The target is an SsgA family sporulation/cell division regulator from Pseudonocardia.

Target sequence: MTENTKTDSVQQDMFAVLHGQETPLLTRWTYRADDPFAVMMSIARPSGRWIDWLISRDLVDEGLTAPAGIGDVRLTPFTDDEFDVLEVKIGDDEGFASLEFDRDLIERFLDATYEIVAAGAESTVIDVEAEIEKITNSCAG

Starting nanobody, numbered sequentially rather than by an antibody scheme: QVQLVESGGGLVQAGGSLRLSCAASGFTFDDSVMYWYRQAPGKEREWVAAIQKPRNLTEYADSVKGRFTISRDNAKNTVYLQMNSLKPEDTAVYYCYVKWNGEYWGQGTQVTVSA

This is the structural model for those sequences.
Amino acid sequence: MTENTKTDSVQQDMFAVLHGQETPLLTRWTYRADDPFAVMMSIARPSGRWIDWLISRDLVDEGLTAPAGIGDVRLTPFTDDEFDVLEVKIGDDEGFASLEFDRDLIERFLDATYEIVAAGAESTVIDVEAEIEKITNSCAG
Amino acid sequence: QVQLVESGGGLVQAGGSLRLSCAASGFTFDDSVMYWYRQAPGKEREWVAAIQKPRNLTEYADSVKGRFTISRDNAKNTVYLQMNSLKPEDTAVYYCYVKWNGEYWGQGTQVTVSA
Repeated sequence: MTENTKTDSVQQDMFAVLHGQETPLLTRWTYRADDPFAVMMSIARPSGRWIDWLISRDLVDEGLTAPAGIGDVRLTPFTDDEFDVLEVKIGDDEGFASLEFDRDLIERFLDATYEIVAAGAESTVIDVEAEIEKITNSCAG
Repeated sequence: QVQLVESGGGLVQAGGSLRLSCAASGFTFDDSVMYWYRQAPGKEREWVAAIQKPRNLTEYADSVKGRFTISRDNAKNTVYLQMNSLKPEDTAVYYCYVKWNGEYWGQGTQVTVSA
């Protein structure tokens, strides 16, 4: 698409609840068409800095209906006292933080991302033609 | 067409109270975090408070905790900021803001707190 008839990114703010905490954490979820396989979850720290986590869009989508992920990012859907929740565990070999999100809000964020790049269409928007043209022009001299 | 319209600003003496309103249209409140920001003369725009309807989550800037309360009426598509124990330092233009499929700001409402 050579003209801007659609936005090329989506950002949506969502509160997360850290398990057992009274004060919610502000997070910002970002999707960009130029990185179509991933979403970024940014967590606001008390210091005012953000911590960014790249998460596969497909992984988040799988996590809405069944546990997904076995590494540094693990997602588990559940229902807690009538609230549909997506638990996002993030961490490393020293420990995990468990963040709880409203599952409907995550689903709406994903729906907005699919309006930009549909599920299964990710490879068609990574500018494959430009990458091929770079290789072709370089070789042709 | 997302629209945000603030109202309720005015002149008040220190220690007084005001309630700001932000009427929203063109999107569904239930889907978003709604914010209040403020900008004092000569300063950067700063975050004041935020609210998310699912689970009624709220958060405040340290400078206003205990004095300001954010709330929402989803039937009226309206967010409120109840400001109590106002100080001259609270003098600013107050803006309603939402980040949902884009960034949207209201035009602002002036709050002036006299000593």

All structures and binding effects here are computed, not measured, and may be mistaken.

## Variant 1: D31E and V33E

In the binder's CDR1, D31 forms a salt bridge with target R108 and a backbone hydrogen bond to Q12, while V33 rests against target D13 and M14. How does binding shift, if at all, with D31E and V33E?

Prediction: It shifts downward, and no reliable pose emerges. A glutamate beside target D13 may be repelled, though either mutation could be responsible. The starting design remains the reference, the best so far.

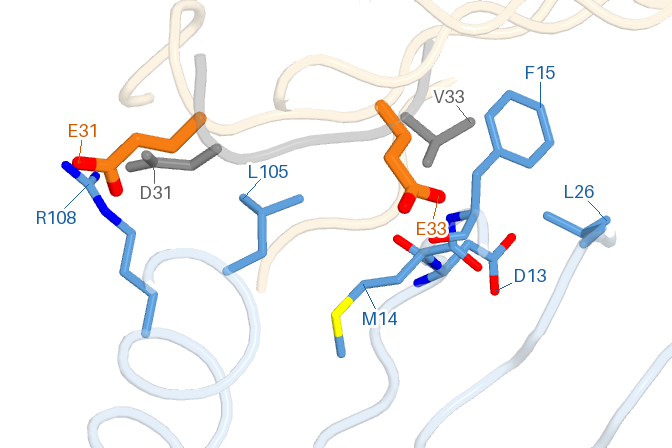
D31E and V33E laid onto the earlier pose near target D13, M14 and R108, with old side chains gray, new ones orange and target residues blue. Each close-up shows one of several predicted models, with close polar atoms joined by dashes; only those that persist from model to model count as bonds in the text.

## Variant 2: Q52Y and T58I

In CDR2, Q52 hydrogen-bonds to the backbone of target F15 and lies against F15 and L105. T58 only grazes target F15 and P24. Do Q52Y and T58I improve complementarity with the target?

Prediction: No, binding worsens, and the binder's placement becomes uncertain. Tyrosine may be too bulky to reproduce glutamine's hydrogen bond, but this pair doesn't isolate it.

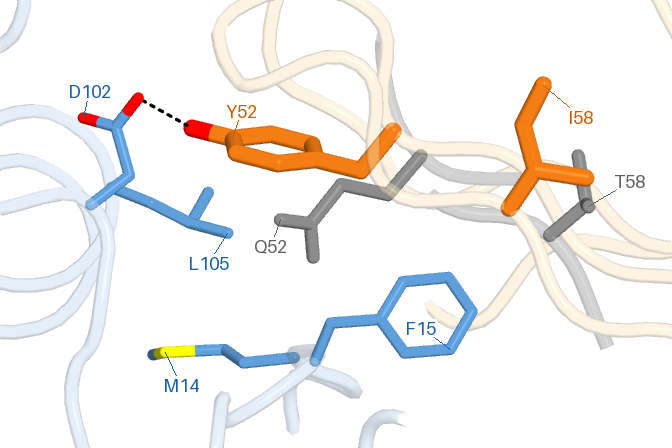
The Q52Y and T58I variant, with target M14, F15, D102 and L105.

## Variant 3: R55M

R55, in CDR2, leans on target F83 and forms a salt bridge with target E100. True or false: R55M would cost the binder some binding.

Prediction: False; it gains binding. M55 gives up the salt bridge but nestles against target F83, F101 and D102, while binder E59 loses touch with F15. A flexible nonpolar chain probably suits this partly aromatic patch better than a charge does. This becomes the reference.

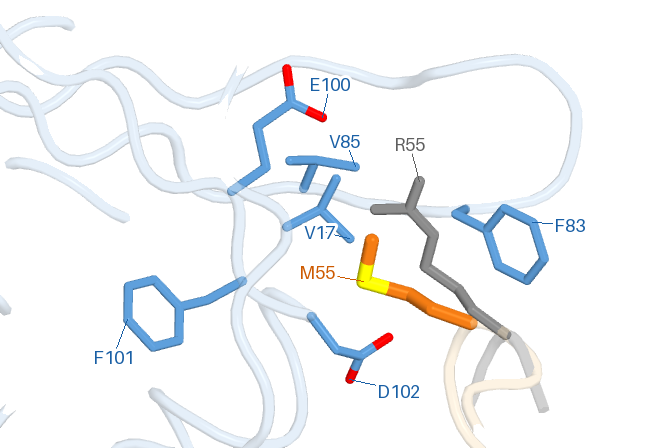
R55M among target F83, E100, F101 and D102.

## Variant 4: M55V and W100L

M55 sits against target F83, F101 and D102, while the binder's W100, in CDR3, has no consistent contact. Does the variant with M55V and W100L bind less well than the reference?

Prediction: Yes, much less well, with no dependable pose. Short, branched valine may fail to reach the patch that methionine covers, although W100L could also contribute.

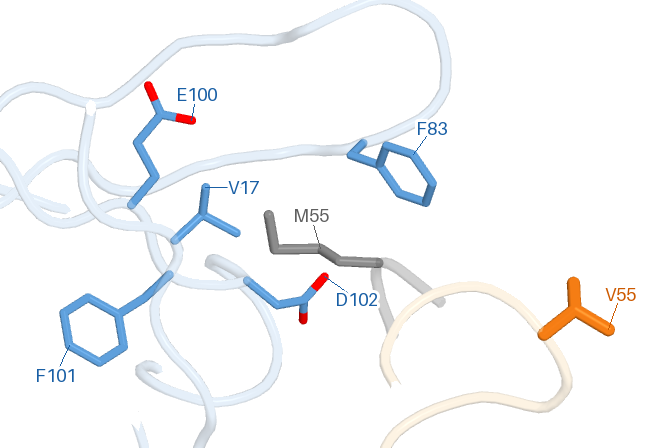
M55V laid onto the earlier pose, near target F83, F101 and D102.

## Variant 5: A50V

A50, at the start of CDR2, puts its methyl group against target F15. Which way, if any, does A50V move binding?

Prediction: Sharply downward, and the model cannot settle on a pose. There is probably too little room beside F15 for two extra methyl groups.

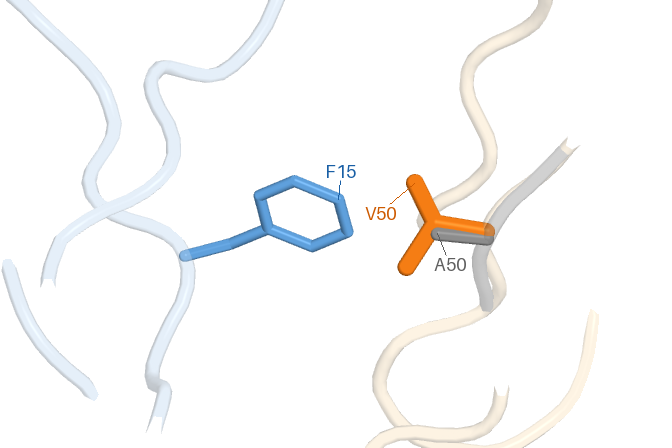
A50V laid onto the earlier pose, beside target F15.

## Variant 6: Q52A and P54G

Q52 hydrogen-bonds to the target's F15 backbone, and nearby P54 touches target D102 and L105. Do Q52A and P54G make for a better fit?

Prediction: No, binding worsens greatly, leaving no trustworthy pose. Alanine cannot supply the side-chain hydrogen bond, and glycine may loosen the loop. Either could account for the loss.

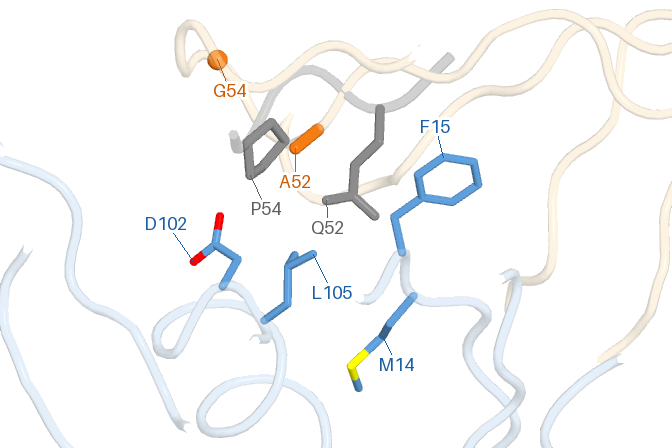
Q52A and P54G, with target F15, D102 and L105.

## Variant 7: A50P

Binder A50 has a single partner on the target, F15. True or false: A50P would sacrifice some binding.

Prediction: True, binding is lost. P50 still meets F15, and binder E59 trades target T23 for F15. Binder Y35 and W100 even gain contacts with D13 and Q12, so the contacts don't explain the decline. Proline may strain the strand or, like valine, crowd the site.

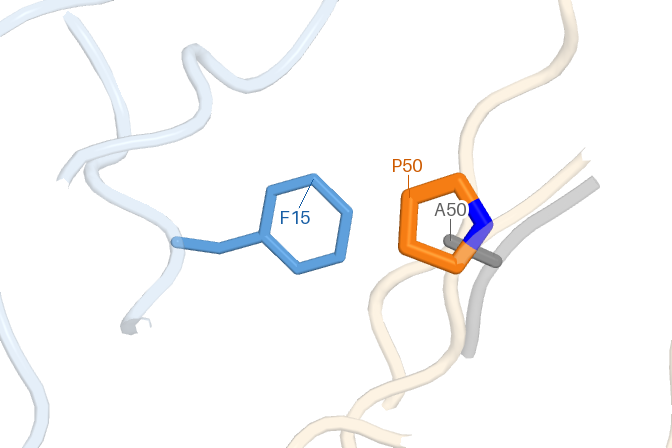
A50P next to target F15.

## Variant 8: T58L and K99N

T58 just brushes target P24. In CDR3, K99 hydrogen-bonds to target Q11 and lies against D13 and R28, close to the latter's positive charge. With T58L and K99N, is binding weaker than in the reference?

Prediction: No, it is much stronger. N99 hydrogen-bonds to both Q11 and D13, while L58 stays peripheral. Binder Y97 gains a hydrogen bond to R28, and Y35 and W100 pick up contacts with D13 and Q12. Relief of charge repulsion is a plausible reason, though the mutations aren't tested separately. Both enter the reference.

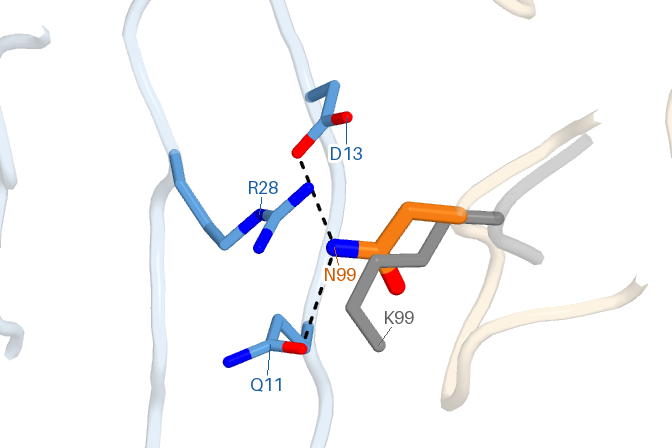
K99N with target Q11, D13 and R28.

## Variant 9: M55I

M55 reaches target F83, F101 and D102. What happens to binding with M55I?

Prediction: It falls steeply. I55 holds no lasting contact, and binder P54 also comes away from D102 and L105. Isoleucine, like valine, branches next to the backbone, which may keep this loop from seating.

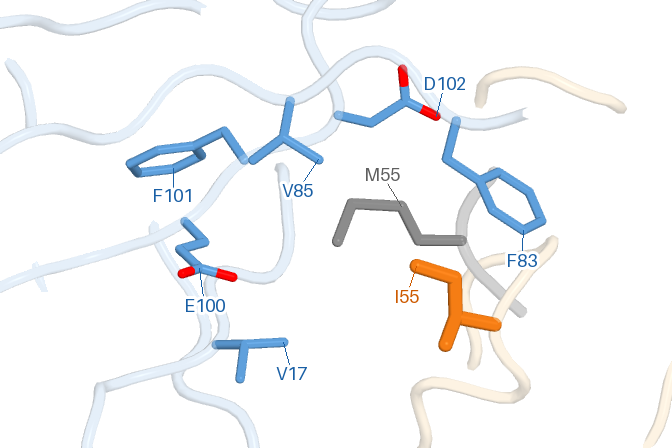
M55I near target F83, F101 and D102.

## Variant 10: Q52F

Q52 touches target F15 and L105 and hydrogen-bonds to the F15 backbone. Does Q52F improve complementarity here?

Prediction: No, binding is far worse, and no convincing pose is found. The nonpolar neighbours might seem to invite a ring, but phenylalanine is bulkier and cannot make the hydrogen bond, which probably matters more.

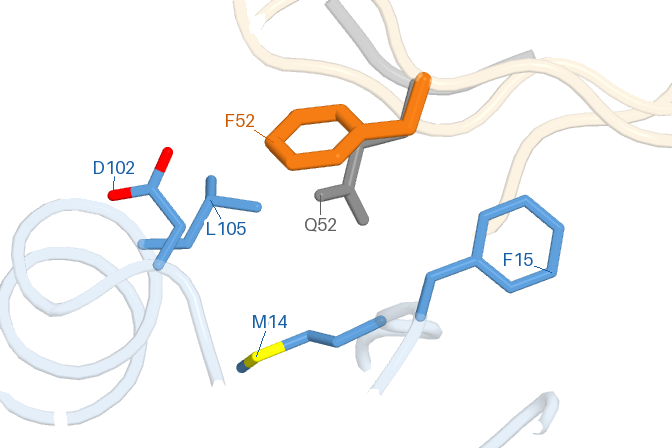
Q52F with target M14, F15 and L105.

## Variant 11: P54F and N99Y

P54 rests on target D102 and L105, and N99 hydrogen-bonds to target Q11 and D13. True or false: P54F with N99Y would weaken binding.

Prediction: True, and severely, with the pose left unresolved. Tyrosine is unlikely to preserve asparagine's short-range hydrogen bonds, and a rigid ring at 54 may also fit poorly. Their effects can't be separated.

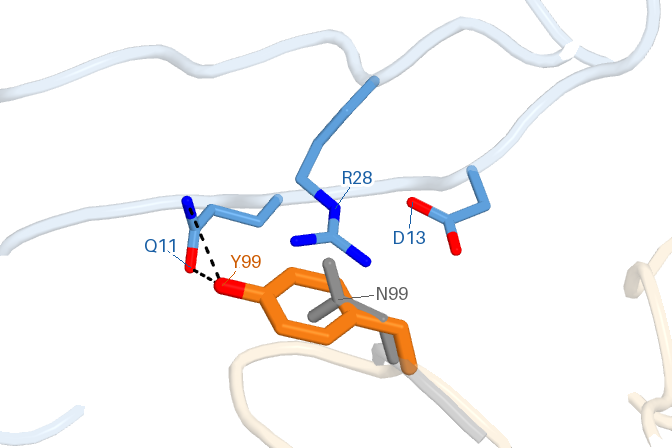
N99Y near target Q11, D13 and R28.

## Variant 12: P54R

P54 contacts target D102 and L105, at the edge of an acidic patch. Does the P54R variant bind less well than the reference?

Prediction: No, it binds better. R54 keeps both contacts and forms salt bridges with target D102 and D104, despite the like charge of R108 nearby. Binder D31 regains its backbone hydrogen bond to Q12. The salt bridges may help, but so may simply freeing the loop from proline. P54R is carried forward.

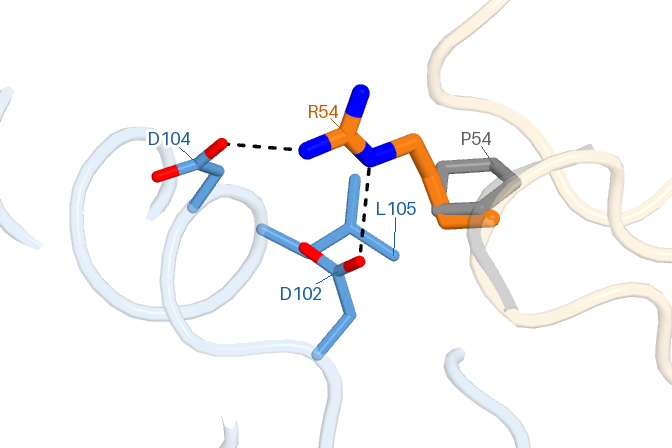
P54R with target D102, D104 and L105.

## Variant 13: L57N

L57, in CDR2, lies across target F15 and V17. How does binding respond to L57N?

Prediction: It drops a long way. N57 keeps F15 but loses V17, and binder D31 loses its hydrogen bond to Q12. A polar amide is probably a poor cover for these two nonpolar side chains.

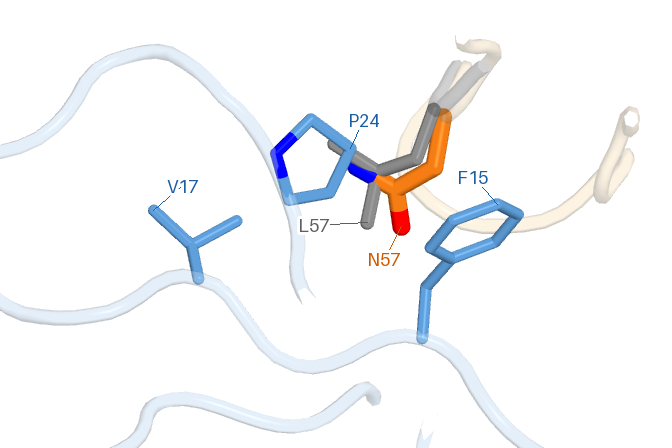
L57N near target F15, V17 and P24.

## Variant 14: Q52V

Q52 spans target F15 and L105, with its amide bonded to the F15 backbone. Does Q52V give a better match to the target?

Prediction: No, binding worsens drastically, with no credible pose. Small and large replacements have now both fared badly, suggesting that glutamine's reach and hydrogen bond are what count.

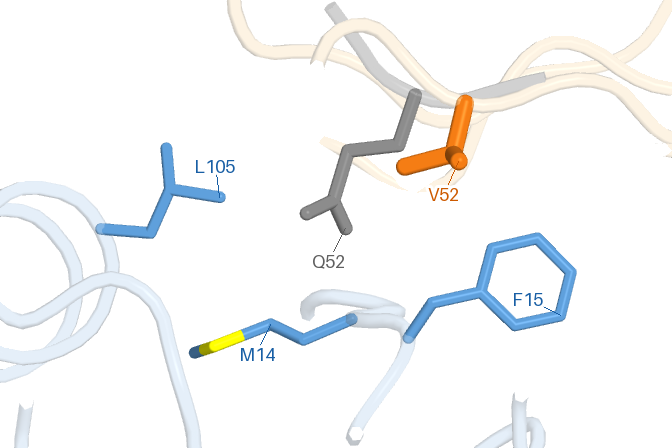
Q52V with target M14, F15 and L105.

## Variant 15: M55L

M55 fits against target F83, F101 and D102. True or false: M55L would give up some binding.

Prediction: True, a great deal. Yet L55 touches the same three residues, so its contacts don't explain the loss. Elsewhere, binder L57 gains P24, D31 loses its bond to Q12, N99 loses touch with R28, and binder N101 swaps a hydrogen bond to Q11 for one to Q12. Branching may shift the whole binder, which would fit the valine and isoleucine results.

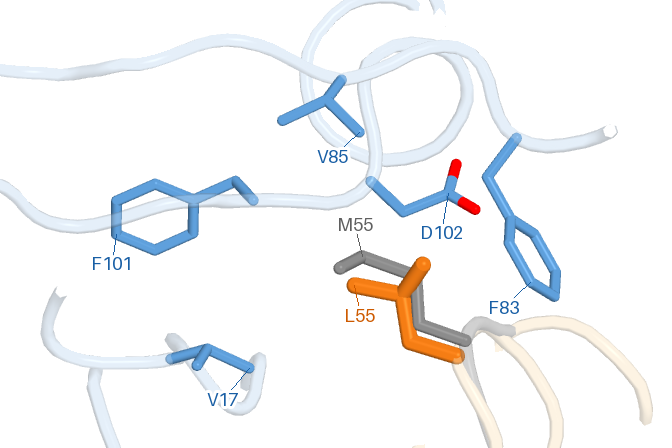
M55L among target F83, F101 and D102.

## Variant 16: D31Y and L57I

D31 has a salt bridge to target R108, a backbone hydrogen bond to Q12 and contact with L105. L57 covers target F15 and V17. Do D31Y and L57I leave binding below the reference?

Prediction: Yes, it is weaker. Y31 still touches L105 and R108 but loses both polar links, and I57 trades V17 for P24. Binder V33 and N101 lose contact with M14 and V10. The missing salt bridge is one likely cause, and uncovering V17, as with L57N, is another.

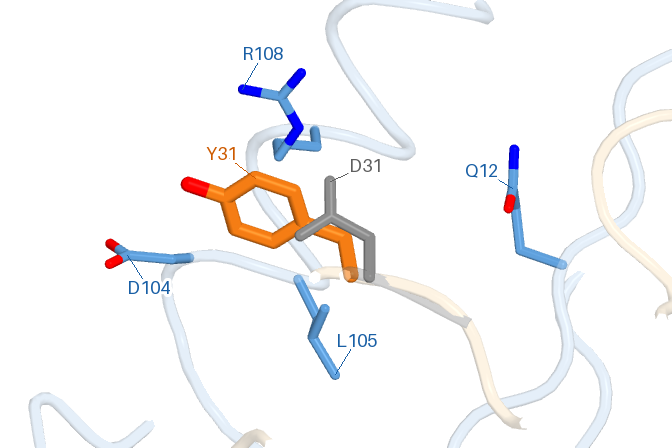
D31Y with target Q12, L105 and R108.

## Variant 17: R54A and W100R

R54 forms salt bridges with target D102 and D104, touches L105 and sits near R108. Binder W100 rests against target Q12. How does binding shift, if at all, with R54A and W100R?

Prediction: It shifts upward. A54 keeps contact with D102 and L105, shedding both the salt bridges and the like-charge pairing with R108. R100 hydrogen-bonds to Q12, while binder N101 loses touch with V10. Either mutation may drive the gain, but the salt bridges appear dispensable. Both are kept.

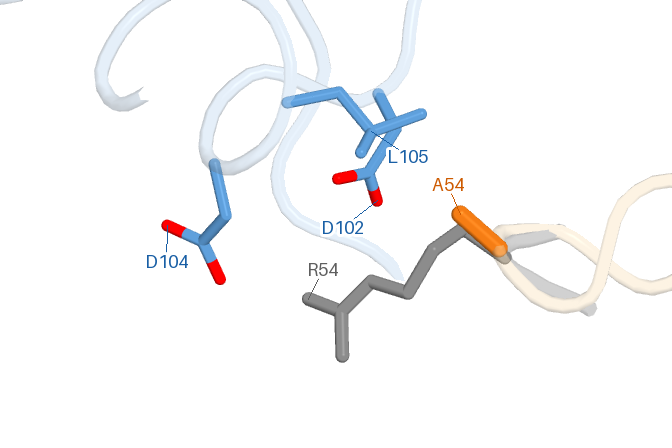
R54A with target D102, D104 and L105.

## What this target wants

The best design overall is variant 17, predicted to bind far better than the start and modelled with a confident interface. It carries P54A, R55M, T58L, K99N and W100R.

Final sequence: QVQLVESGGGLVQAGGSLRLSCAASGFTFDDSVMYWYRQAPGKEREWVAAIQKAMNLLEYADSVKGRFTISRDNAKNTVYLQMNSLKPEDTAVYYCYVNRNGEYWGQGTQVTVSA

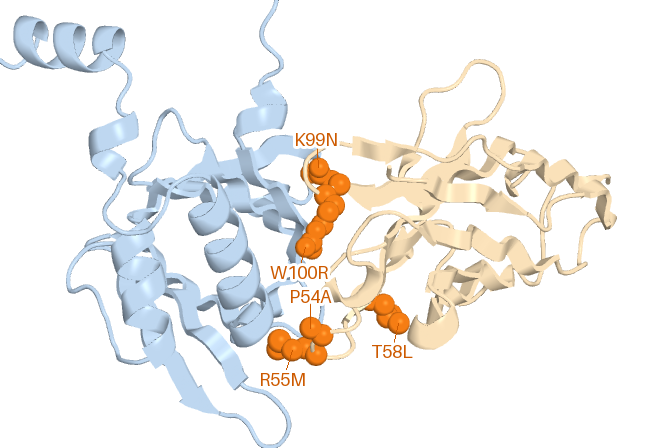
The final complex, with the target pale blue, the binder pale orange and side chains that differ from the start as orange spheres.

The predictions favor a close fit around target F15: a small alanine at binder position 50, glutamine at 52 to bond with the target backbone, and leucine at 57 to cover F15 and V17. At 55 they favor unbranched methionine against target F83 and F101. Position 54 accepts arginine or, alongside W100R, alanine.

Along the target's Q11 to D13 strand, they favor hydrogen bonding from binder Y35, N99, R100 and N101, with Y97 reaching target R28. In CDR1, they support keeping D31 opposite target R108 and nonpolar V33 against D13 to F15, though these were only changed alongside other mutations.

The models argue against extra bulk at 50, replacing Q52, branching at 55 and a polar amide at 57. More tentatively, they discourage lysine or tyrosine at 99 and an acid at 33. Even a swap as mild as methionine to leucine can keep its local contacts and still carry a large predicted cost.